# Redesigning a minibinder for DSCD75

An arginine stands out near the end of a largely hydrophobic helix in the target, mesenchymal stem cell protein DSCD75 from Gammaproteobacteria. The starting design, a 69-residue minibinder, lays three helices against this region and sets acidic residues beside that arginine.

Target sequence: MNLYLRLILIIIKSRFKPRLDFTELSVLKFHVLPNDLDINMHMNNGRYNSIMDLGRVDIMLRSGIVKILFKNRWIGIIGSIHTRFRRPLKLFQAYELHSQVIFWDEKWTWIEHKIYSKNKLICSALVQSLVRTKKANISSSELQKEINFNQPTIEITDEIKLLQQFSPLE

Starting binder: QPRLIDLMFKLYEIMDENDDDEEVLEAFEDLRELLESEGFDDNDEEVREVIEELEEAMEELRERMRRRQ

Co-folded model of the target and the binder:
Amino acid sequence: MNLYLRLILIIIKSRFKPRLDFTELSVLKFHVLPNDLDINMHMNNGRYNSIMDLGRVDIMLRSGIVKILFKNRWIGIIGSIHTRFRRPLKLFQAYELHSQVIFWDEKWTWIEHKIYSKNKLICSALVQSLVRTKKANISSSELQKEINFNQPTIEITDEIKLLQQFSPLE
Amino acid sequence: QPRLIDLMFKLYEIMDENDDDEEVLEAFEDLRELLESEGFDDNDEEVREVIEELEEAMEELRERMRRRQ
Repeated sequence: MNLYLRLILIIIKSRFKPRLDFTELSVLKFHVLPNDLDINMHMNNGRYNSIMDLGRVDIMLRSGIVKILFKNRWIGIIGSIHTRFRRPLKLFQAYELHSQVIFWDEKWTWIEHKIYSKNKLICSALVQSLVRTKKANISSSELQKEINFNQPTIEITDEIKLLQQFSPLE
Repeated sequence: QPRLIDLMFKLYEIMDENDDDEEVLEAFEDLRELLESEGFDDNDEEVREVIEELEEAMEELRERMRRRQ
């Protein structure tokens, strides 16, 4: 019963939350549960990436992207994930997942994830993603048009400039 | 591949296509029944939390439906 229960809660709660524009901040609150732990009794490193998926789902639900994916039979694809860890989480520790689109080019949308507990940074990640059909990638501009998002380009960060040199595998 | 995945997709479709609180409420009731009957451990804290949150959401929907009447 991996993350499906948490995903169900996000779906349920999204009905009662306000719309979230494409670049707005998503905040989700969780506690570390026994099935999140590794043998060192800390949250498993791979579990952080799985929890971060939930933040991207919250954005996609509340921005209207999920509607567009279902309507057009498009799928989301992750091209890369860059996660840096600073502090572990322990059993029953409360934490917040912050997720936000912070940059895009014609092909890729970049999402930043940060996990905090008691206002201390636990970990940080950058995720490169796109949407595609069975045959072709959907451009960022086409996706944004479908969700009626029409905002100016965000200035790229130095970290993303560096990471772009390591393009996802072709 | 539990029946849970199929129900999640049904929830996505209903919540995405319809603002009809009655259809959403019915989907939530189906989900609650599945969680209570289908191989889920009543003592699992995560399962109990989901059921509690689901019941709260269902009550909120029922109240919204009453206010519109």

Every structure and verdict here comes from computation, and no affinity has been measured. Each mutant is made from the best design so far and compared with it. Replacements are always in the binder.

## 1. L4->F

Q: Binder L4, in helix 1, rests against target I8. Is predicted binding lost with L4->F?

A: Yes, it declines, and leucine stays. The mutant has no reliable modelled pose, so its contacts are unknown. A rigid ring may be too bulky here.

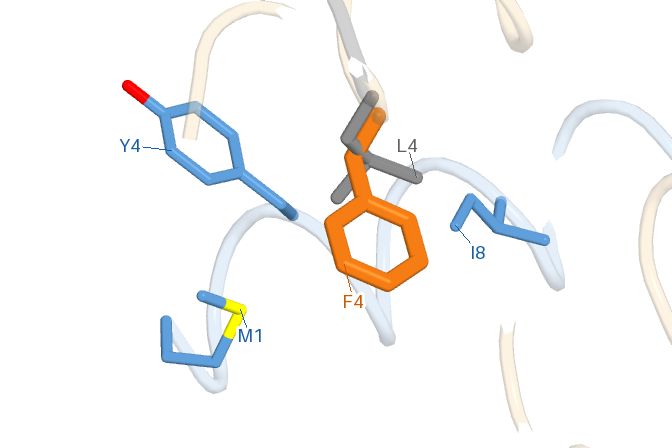
L4->F near target M1, Y4 and I8, with the old side chain gray, the new one orange and target residues blue. Only one of the repeated predictions is pictured each time, with dashes for its possible hydrogen bonds; the text counts only contacts that most of the models share.

## 2. E46->L

Q: Binder E46, in helix 3, lies against target L5 and L33. Up, down or flat: predicted binding after E46->L?

A: Up, and the replacement is kept. Leucine holds both contacts and adds target N2 and R6, while binder E49 reaches target L9. A nonpolar side chain probably suits the two target leucines better than a carboxylate, which is costly to strip of water.

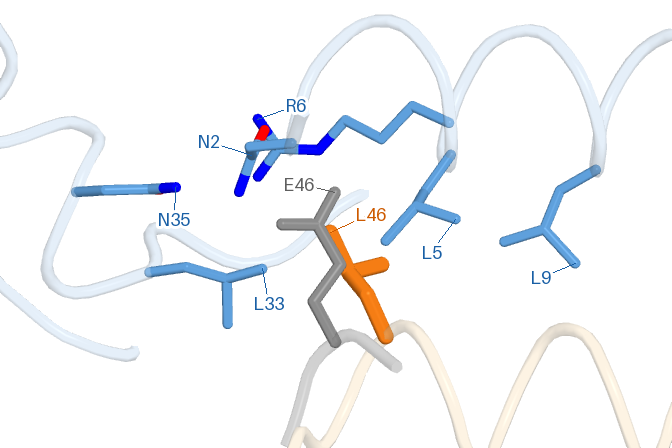
E46->L with target N2, L5, R6, L9, L33 and N35.

## 3. Y12->L and D42->E

Q: Binder Y12, in helix 1, touches target I11, V57, L61, V66 and F70; loop residue D42 has no lasting contact. Do Y12->L and D42->E together enhance predicted binding?

A: Yes, greatly, and both carry forward. Binder L12 meets target I11, L61 and F70, E42 stays clear of the target, and binder E53 gains target I12. Leucine may fit this greasy patch without burying a hydroxyl, but neither replacement is tested alone.

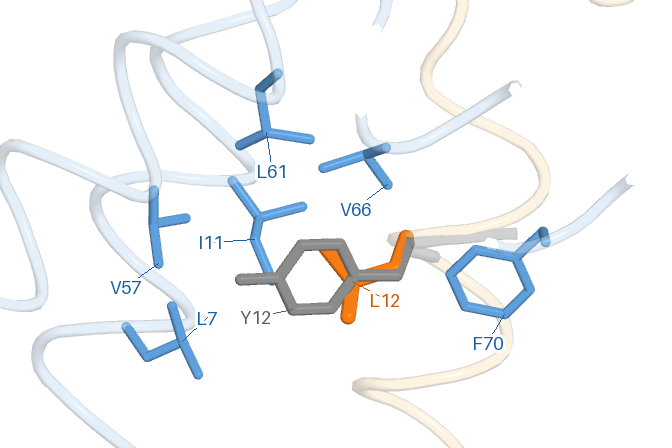
Y12->L with target L7, I11, V57, L61, V66 and F70.

## 4. E49->Q

Q: Binder E49, in helix 3, leans on target L9. If built, would the E49->Q mutant be expected to beat the best design so far?

A: Probably not; they would be even, so glutamate stays. Glutamine only grazes target L9, suggesting that neither the charge nor this contact matters much.

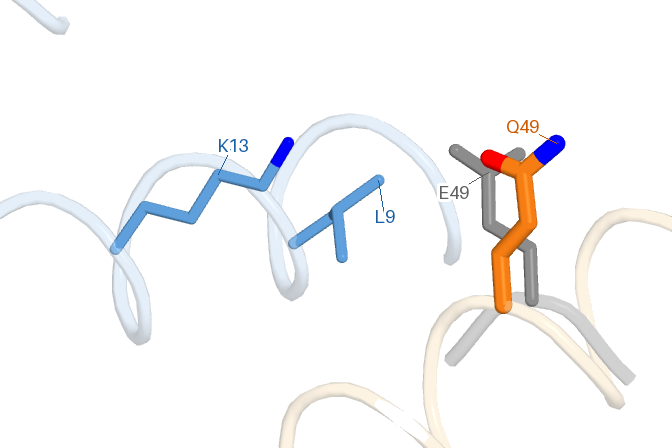
E49->Q with target L9 and K13.

## 5. D16->V

Q: Binder D16, in helix 1, forms a salt bridge with target K67 and a backbone hydrogen bond with target R15. Were the binder to carry D16->V, how would its predicted binding fare?

A: Likely better, and valine is adopted. It packs against target K67 and F70. Binder L11 gains target I11, F28 gains target F16, and D19 forms a salt bridge with target R15, while binder L12 loses target L61 and M15 loses target I12. The new nonpolar packing and charge pair plausibly outweigh the old salt bridge.

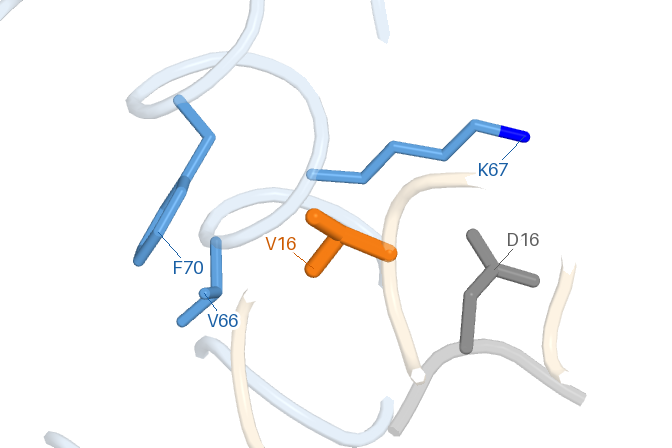
D16->V with target V66, K67 and F70, the old binder laid onto the new pose.

## 6. N43->D

Q: Binder N43 sits in a loop without a steady target partner. Which tag fits the prediction for N43->D: better, worse or tie?

A: Tie, so asparagine remains. Aspartate finds no partner either, which probably leaves its charge little to act on.

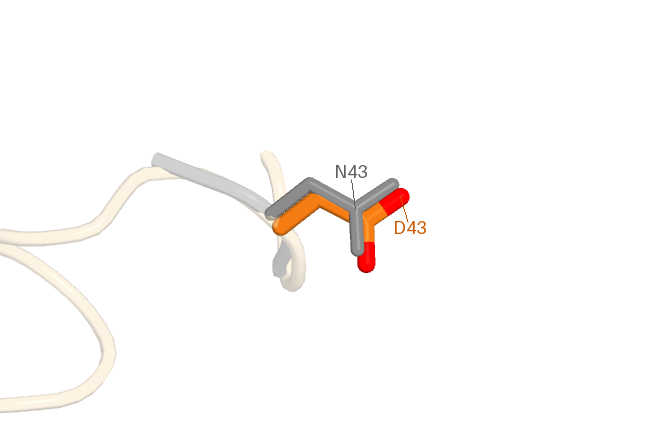
N43->D, with no target residue near enough to draw.

## 7. E53->L

Q: Binder E53, in helix 3, touches target L9, I12 and K13. Is predicted binding lost with E53->L?

A: No, it is preserved, but without a gain glutamate stays. Leucine meets the same residues. Glutamate's methylene groups may already provide the packing this spot needs.

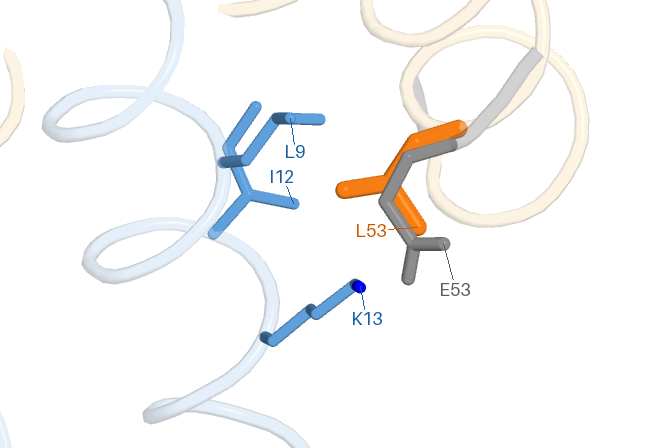
E53->L with target L9, I12 and K13.

## 8. I14->V

Q: Binder I14, in helix 1, makes no regular target contact. Does computed binding go up, go down or stay flat after I14->V?

A: It stays flat, and isoleucine is retained. Valine is also out of contact. Binder D19 loses its backbone hydrogen bond to target R15, apparently at little cost.

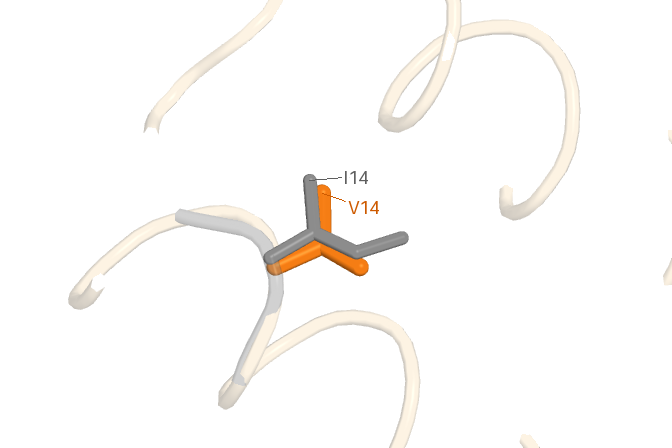
I14->V, with no target residue close enough to show.

## 9. N43->D and E53->L

Q: Binder N43 is clear of the target, while E53 meets target L9, I12 and K13. Is predicted binding enhanced by combining N43->D and E53->L?

A: No, it is essentially unaltered, as with each alone, and neither is kept. Both positions behave as before. Binder D19's hydrogen bond to target R15 and F28's contact with target F16 disappear, so these seem dispensable.

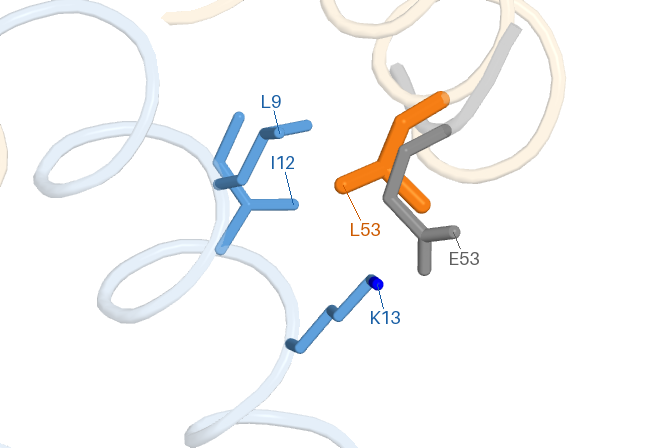
E53->L in the double mutant, with target L9, I12 and K13.

## 10. E45->K and E49->P

Q: In helix 3, binder E45 touches target L33 and E49 touches target L9. Would a mutant with E45->K and E49->P be expected to outdo the best design so far?

A: Probably not; it would fall far short, and both are dropped. Neither new residue holds a contact. Binder L46 loses target L5 and R6, and D19 loses its salt bridge to target R15. Proline lacks a backbone amide hydrogen and may distort the helix, though the charge reversal could share the blame.

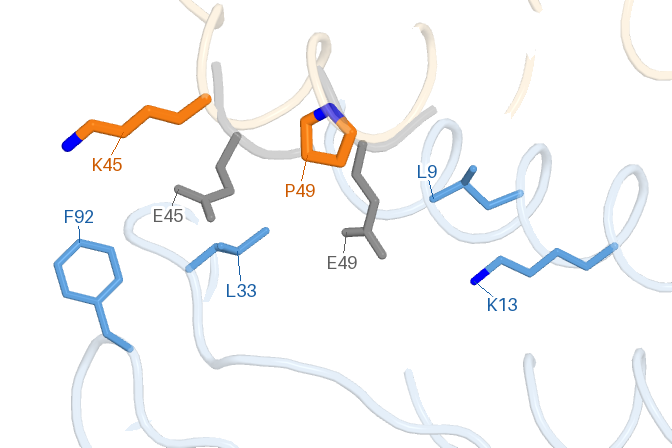
E49->P and E45->K with target L9, K13, L33 and F92.

## 11. E59->A

Q: Binder E59, in helix 3, has no consistent target contact. With E59->A, how would the binder fare in the prediction?

A: Likely worse, so glutamate stays. Alanine makes no contact either, and binder L31 loses target I8. The contacts do not explain how this distant replacement has that effect.

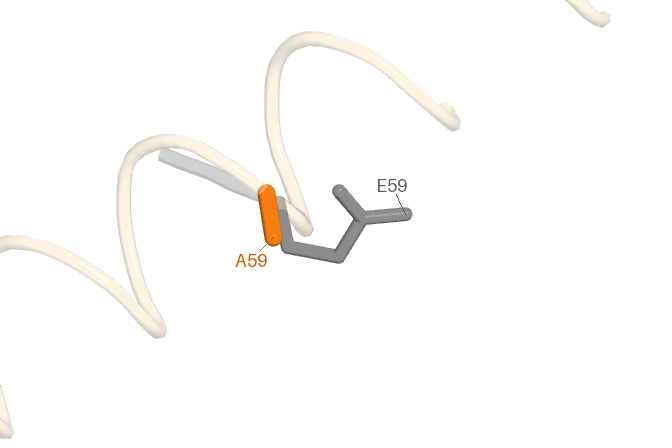
E59->A, with no target residue within drawing range.

## 12. L11->H

Q: Binder L11, in helix 1, packs against target I11. Is the L11->H mutant predicted to be better, worse or tied?

A: Much worse, and it is discarded. Histidine has no steady contact, and the helix's other contacts shift. Binder Q1, L4 and M8 lose target M1, I8 and L7 respectively, while binder F9 gains target Y4 and L7 and binder L12 gains target I8. A polar ring probably sits poorly against this aliphatic surface.

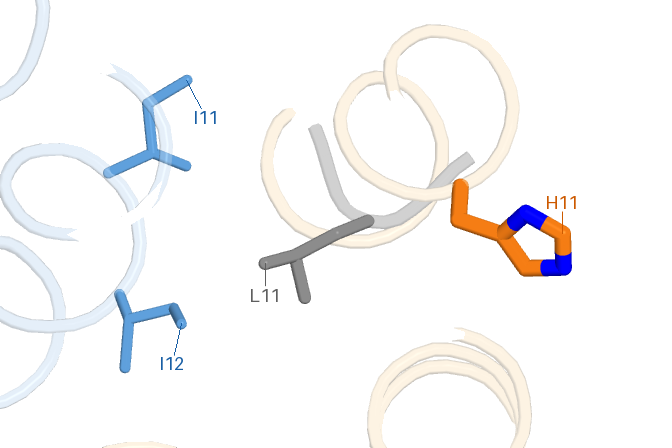
L11->H with target I11 and I12.

## 13. M15->L

Q: Binder M15, in helix 1, lies against target I11 and R15. Does M15->L cost predicted binding?

A: Yes, it declines, and methionine stays. Leucine keeps both partners. Binder E13 gains target F70 and E49 pairs with target K13, while the losses match those tolerated in mutant 9. Contacts thus give no clear cause; methionine's flexible, unbranched chain may simply fit better.

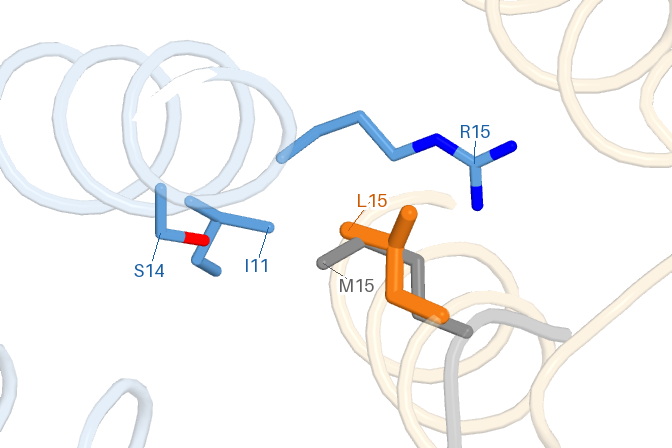
M15->L with target I11, S14 and R15.

## 14. Q1->S and E53->L

Q: Binder Q1, at the N-terminus, touches target M1, and E53 meets target L9, I12 and K13. Up, down or flat: modelled binding after Q1->S with E53->L?

A: Down, so neither is kept. Serine hardly reaches target M1, while leucine retains glutamate's partners. Other contacts shift as in mutant 13, and binder L12 gains target V66. Since E53->L alone ties, suspicion falls on the serine or the combination, but the mechanism is unclear.

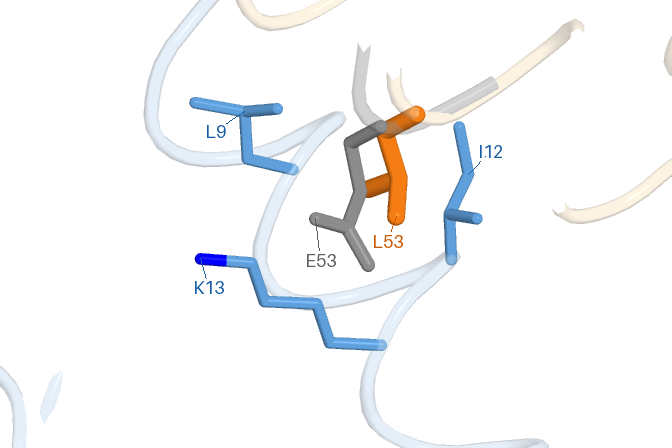
E53->L in the mutant also carrying Q1->S, with target L9, I12 and K13.

## 15. D21->E

Q: Binder D21, in helix 2, forms a salt bridge with target R15. Does D21->E enhance computed binding?

A: No, it is about the same, and aspartate remains. Glutamate only brushes the arginine, binder D19 loses its hydrogen bond there, and binder R64 gains target F16. D19's surviving salt bridge may be enough for target R15.

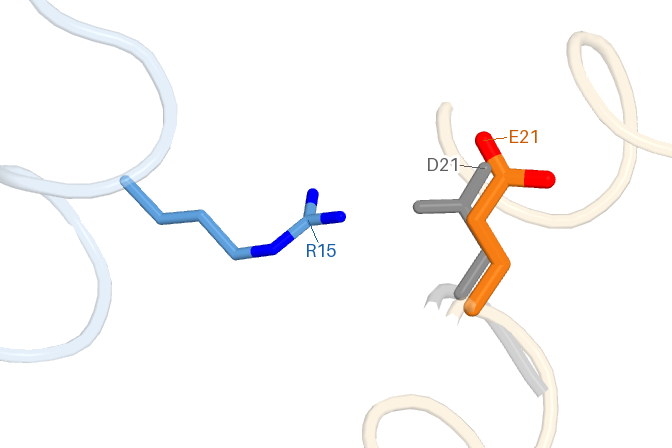
D21->E with target R15.

## 16. F9->V

Q: Binder F9, in helix 1, just skims target F70. If made, would the F9->V mutant be predicted to bind better than the best design so far?

A: Probably not; the two would be level, so phenylalanine stays. Valine loses touch with the target, while binder E13 gains target F70. The ring appears to contribute little.

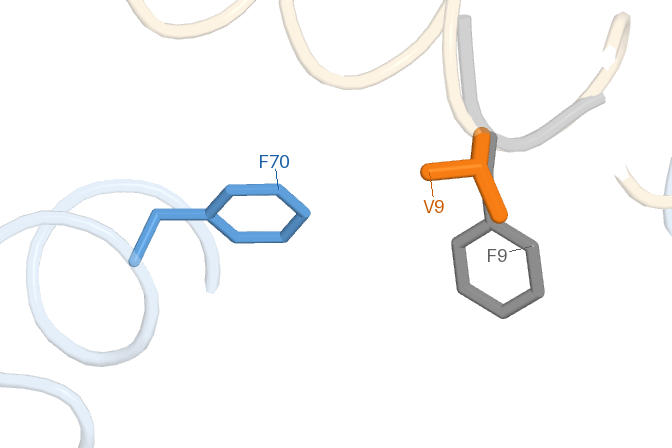
F9->V with target F70.

## 17. L4->I and A57->I

Q: Binder L4 rests on target I8, and binder A57, in helix 3, on target F16. Were the binder to carry L4->I and A57->I, how would its predicted binding compare?

A: Likely far worse, and both are rejected. Binder I4 keeps target I8, and I57 touches target I12, K13 and F16. Binder E53 trades target I12 for a salt bridge with target K13, and E45 moves from target L33 to F92. Extra bulk at 57 may displace helix 3, but branching at 4 could also hurt.

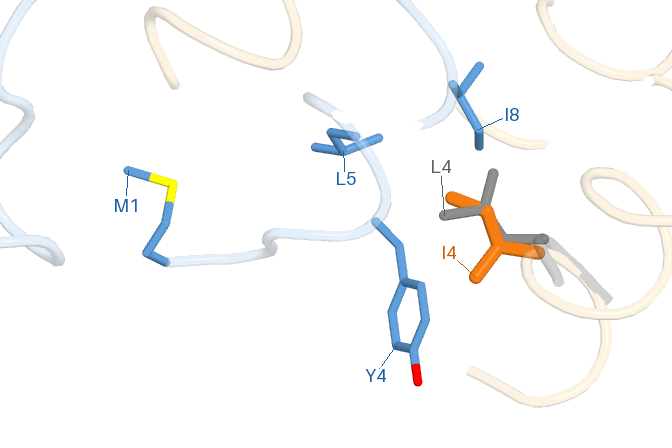
L4->I with target M1, Y4, L5 and I8.

## 18. L11->Y

Q: Binder L11 sits against target I11. Which tag does the prediction give L11->Y: better, worse or tie?

A: Worse, so leucine stays. Tyrosine still touches target I11, but binder M15 loses target I11 and R15, and F28 loses target F16. Binder F9 gains target F70, and E49 pairs with target K13. Like histidine, tyrosine brings a rigid ring with a polar group, which this spot seems to accommodate poorly.

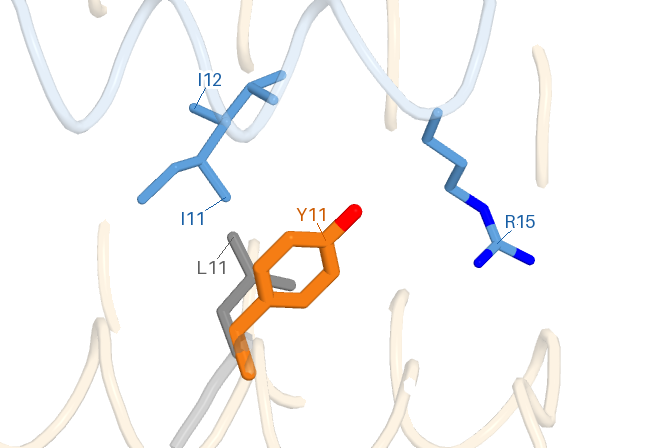
L11->Y with target I11, I12 and R15.

## 19. Q1->N

Q: Binder Q1 touches target M1. Is predicted binding lost with Q1->N?

A: No, it is preserved, and glutamine stays. Asparagine, like serine, scarcely reaches target M1, so weakening that contact is unlikely by itself to explain mutant 14.

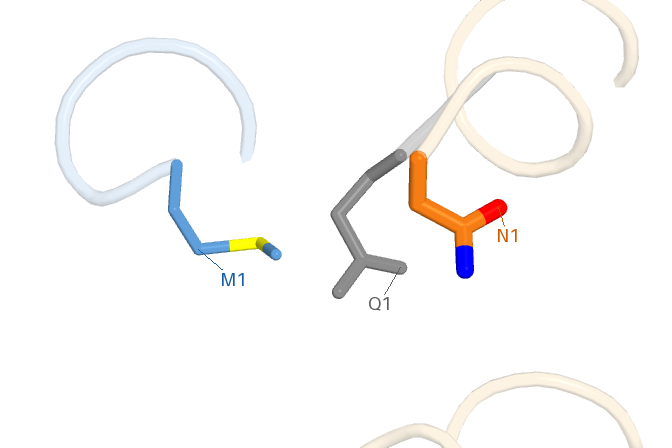
Q1->N with target M1.

## What this target wants

The best design overall is mutant 5, carrying Y12->L, D16->V, D42->E and E46->L. It is predicted to bind far better than the start, with a confidently modelled interface.

Final binder: QPRLIDLMFKLLEIMVENDDDEEVLEAFEDLRELLESEGFDENDELVREVIEELEEAMEELRERMRRRQ

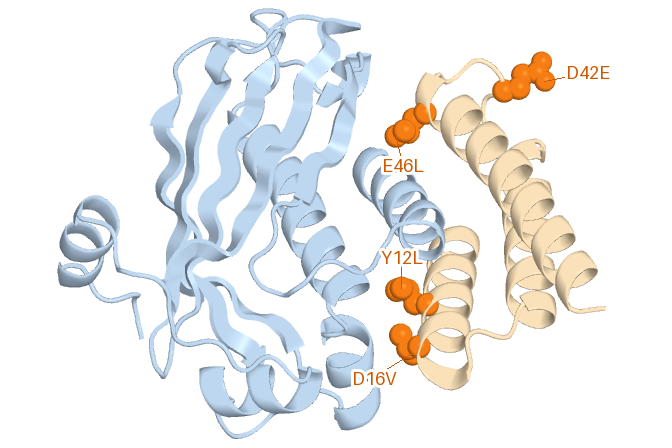
The final complex, with the target pale blue, the binder pale orange and side chains that differ from the start as orange spheres.

The predictions favor aliphatic side chains along the target's hydrophobic helix and the patch around its F70. In binder helix 1, that means leucine at 4 against target I8, leucine at 11 and methionine at 15 against target I11, and valine at 16 against target K67 and F70. Leucine at 12 also meets target I11 and F70, though its evidence comes from a paired replacement. In helix 3, leucine at 46 is favored against target L5 and L33. Binder M8, F28, V50 and L54 add modelled packing but are untested.

Binder D19 and D21 offer negative charge to target R15, although D21's salt bridge appears expendable. Binder positions 9, 14, 43, 49 and 53 tolerate the single replacements tried.

The predictions disfavor rings at binder positions 4 and 11, leucine at 15 and, for unclear reasons, alanine at 59. Proline within helix 3 and extra bulk at 57 also look risky, though each is seen only alongside another replacement.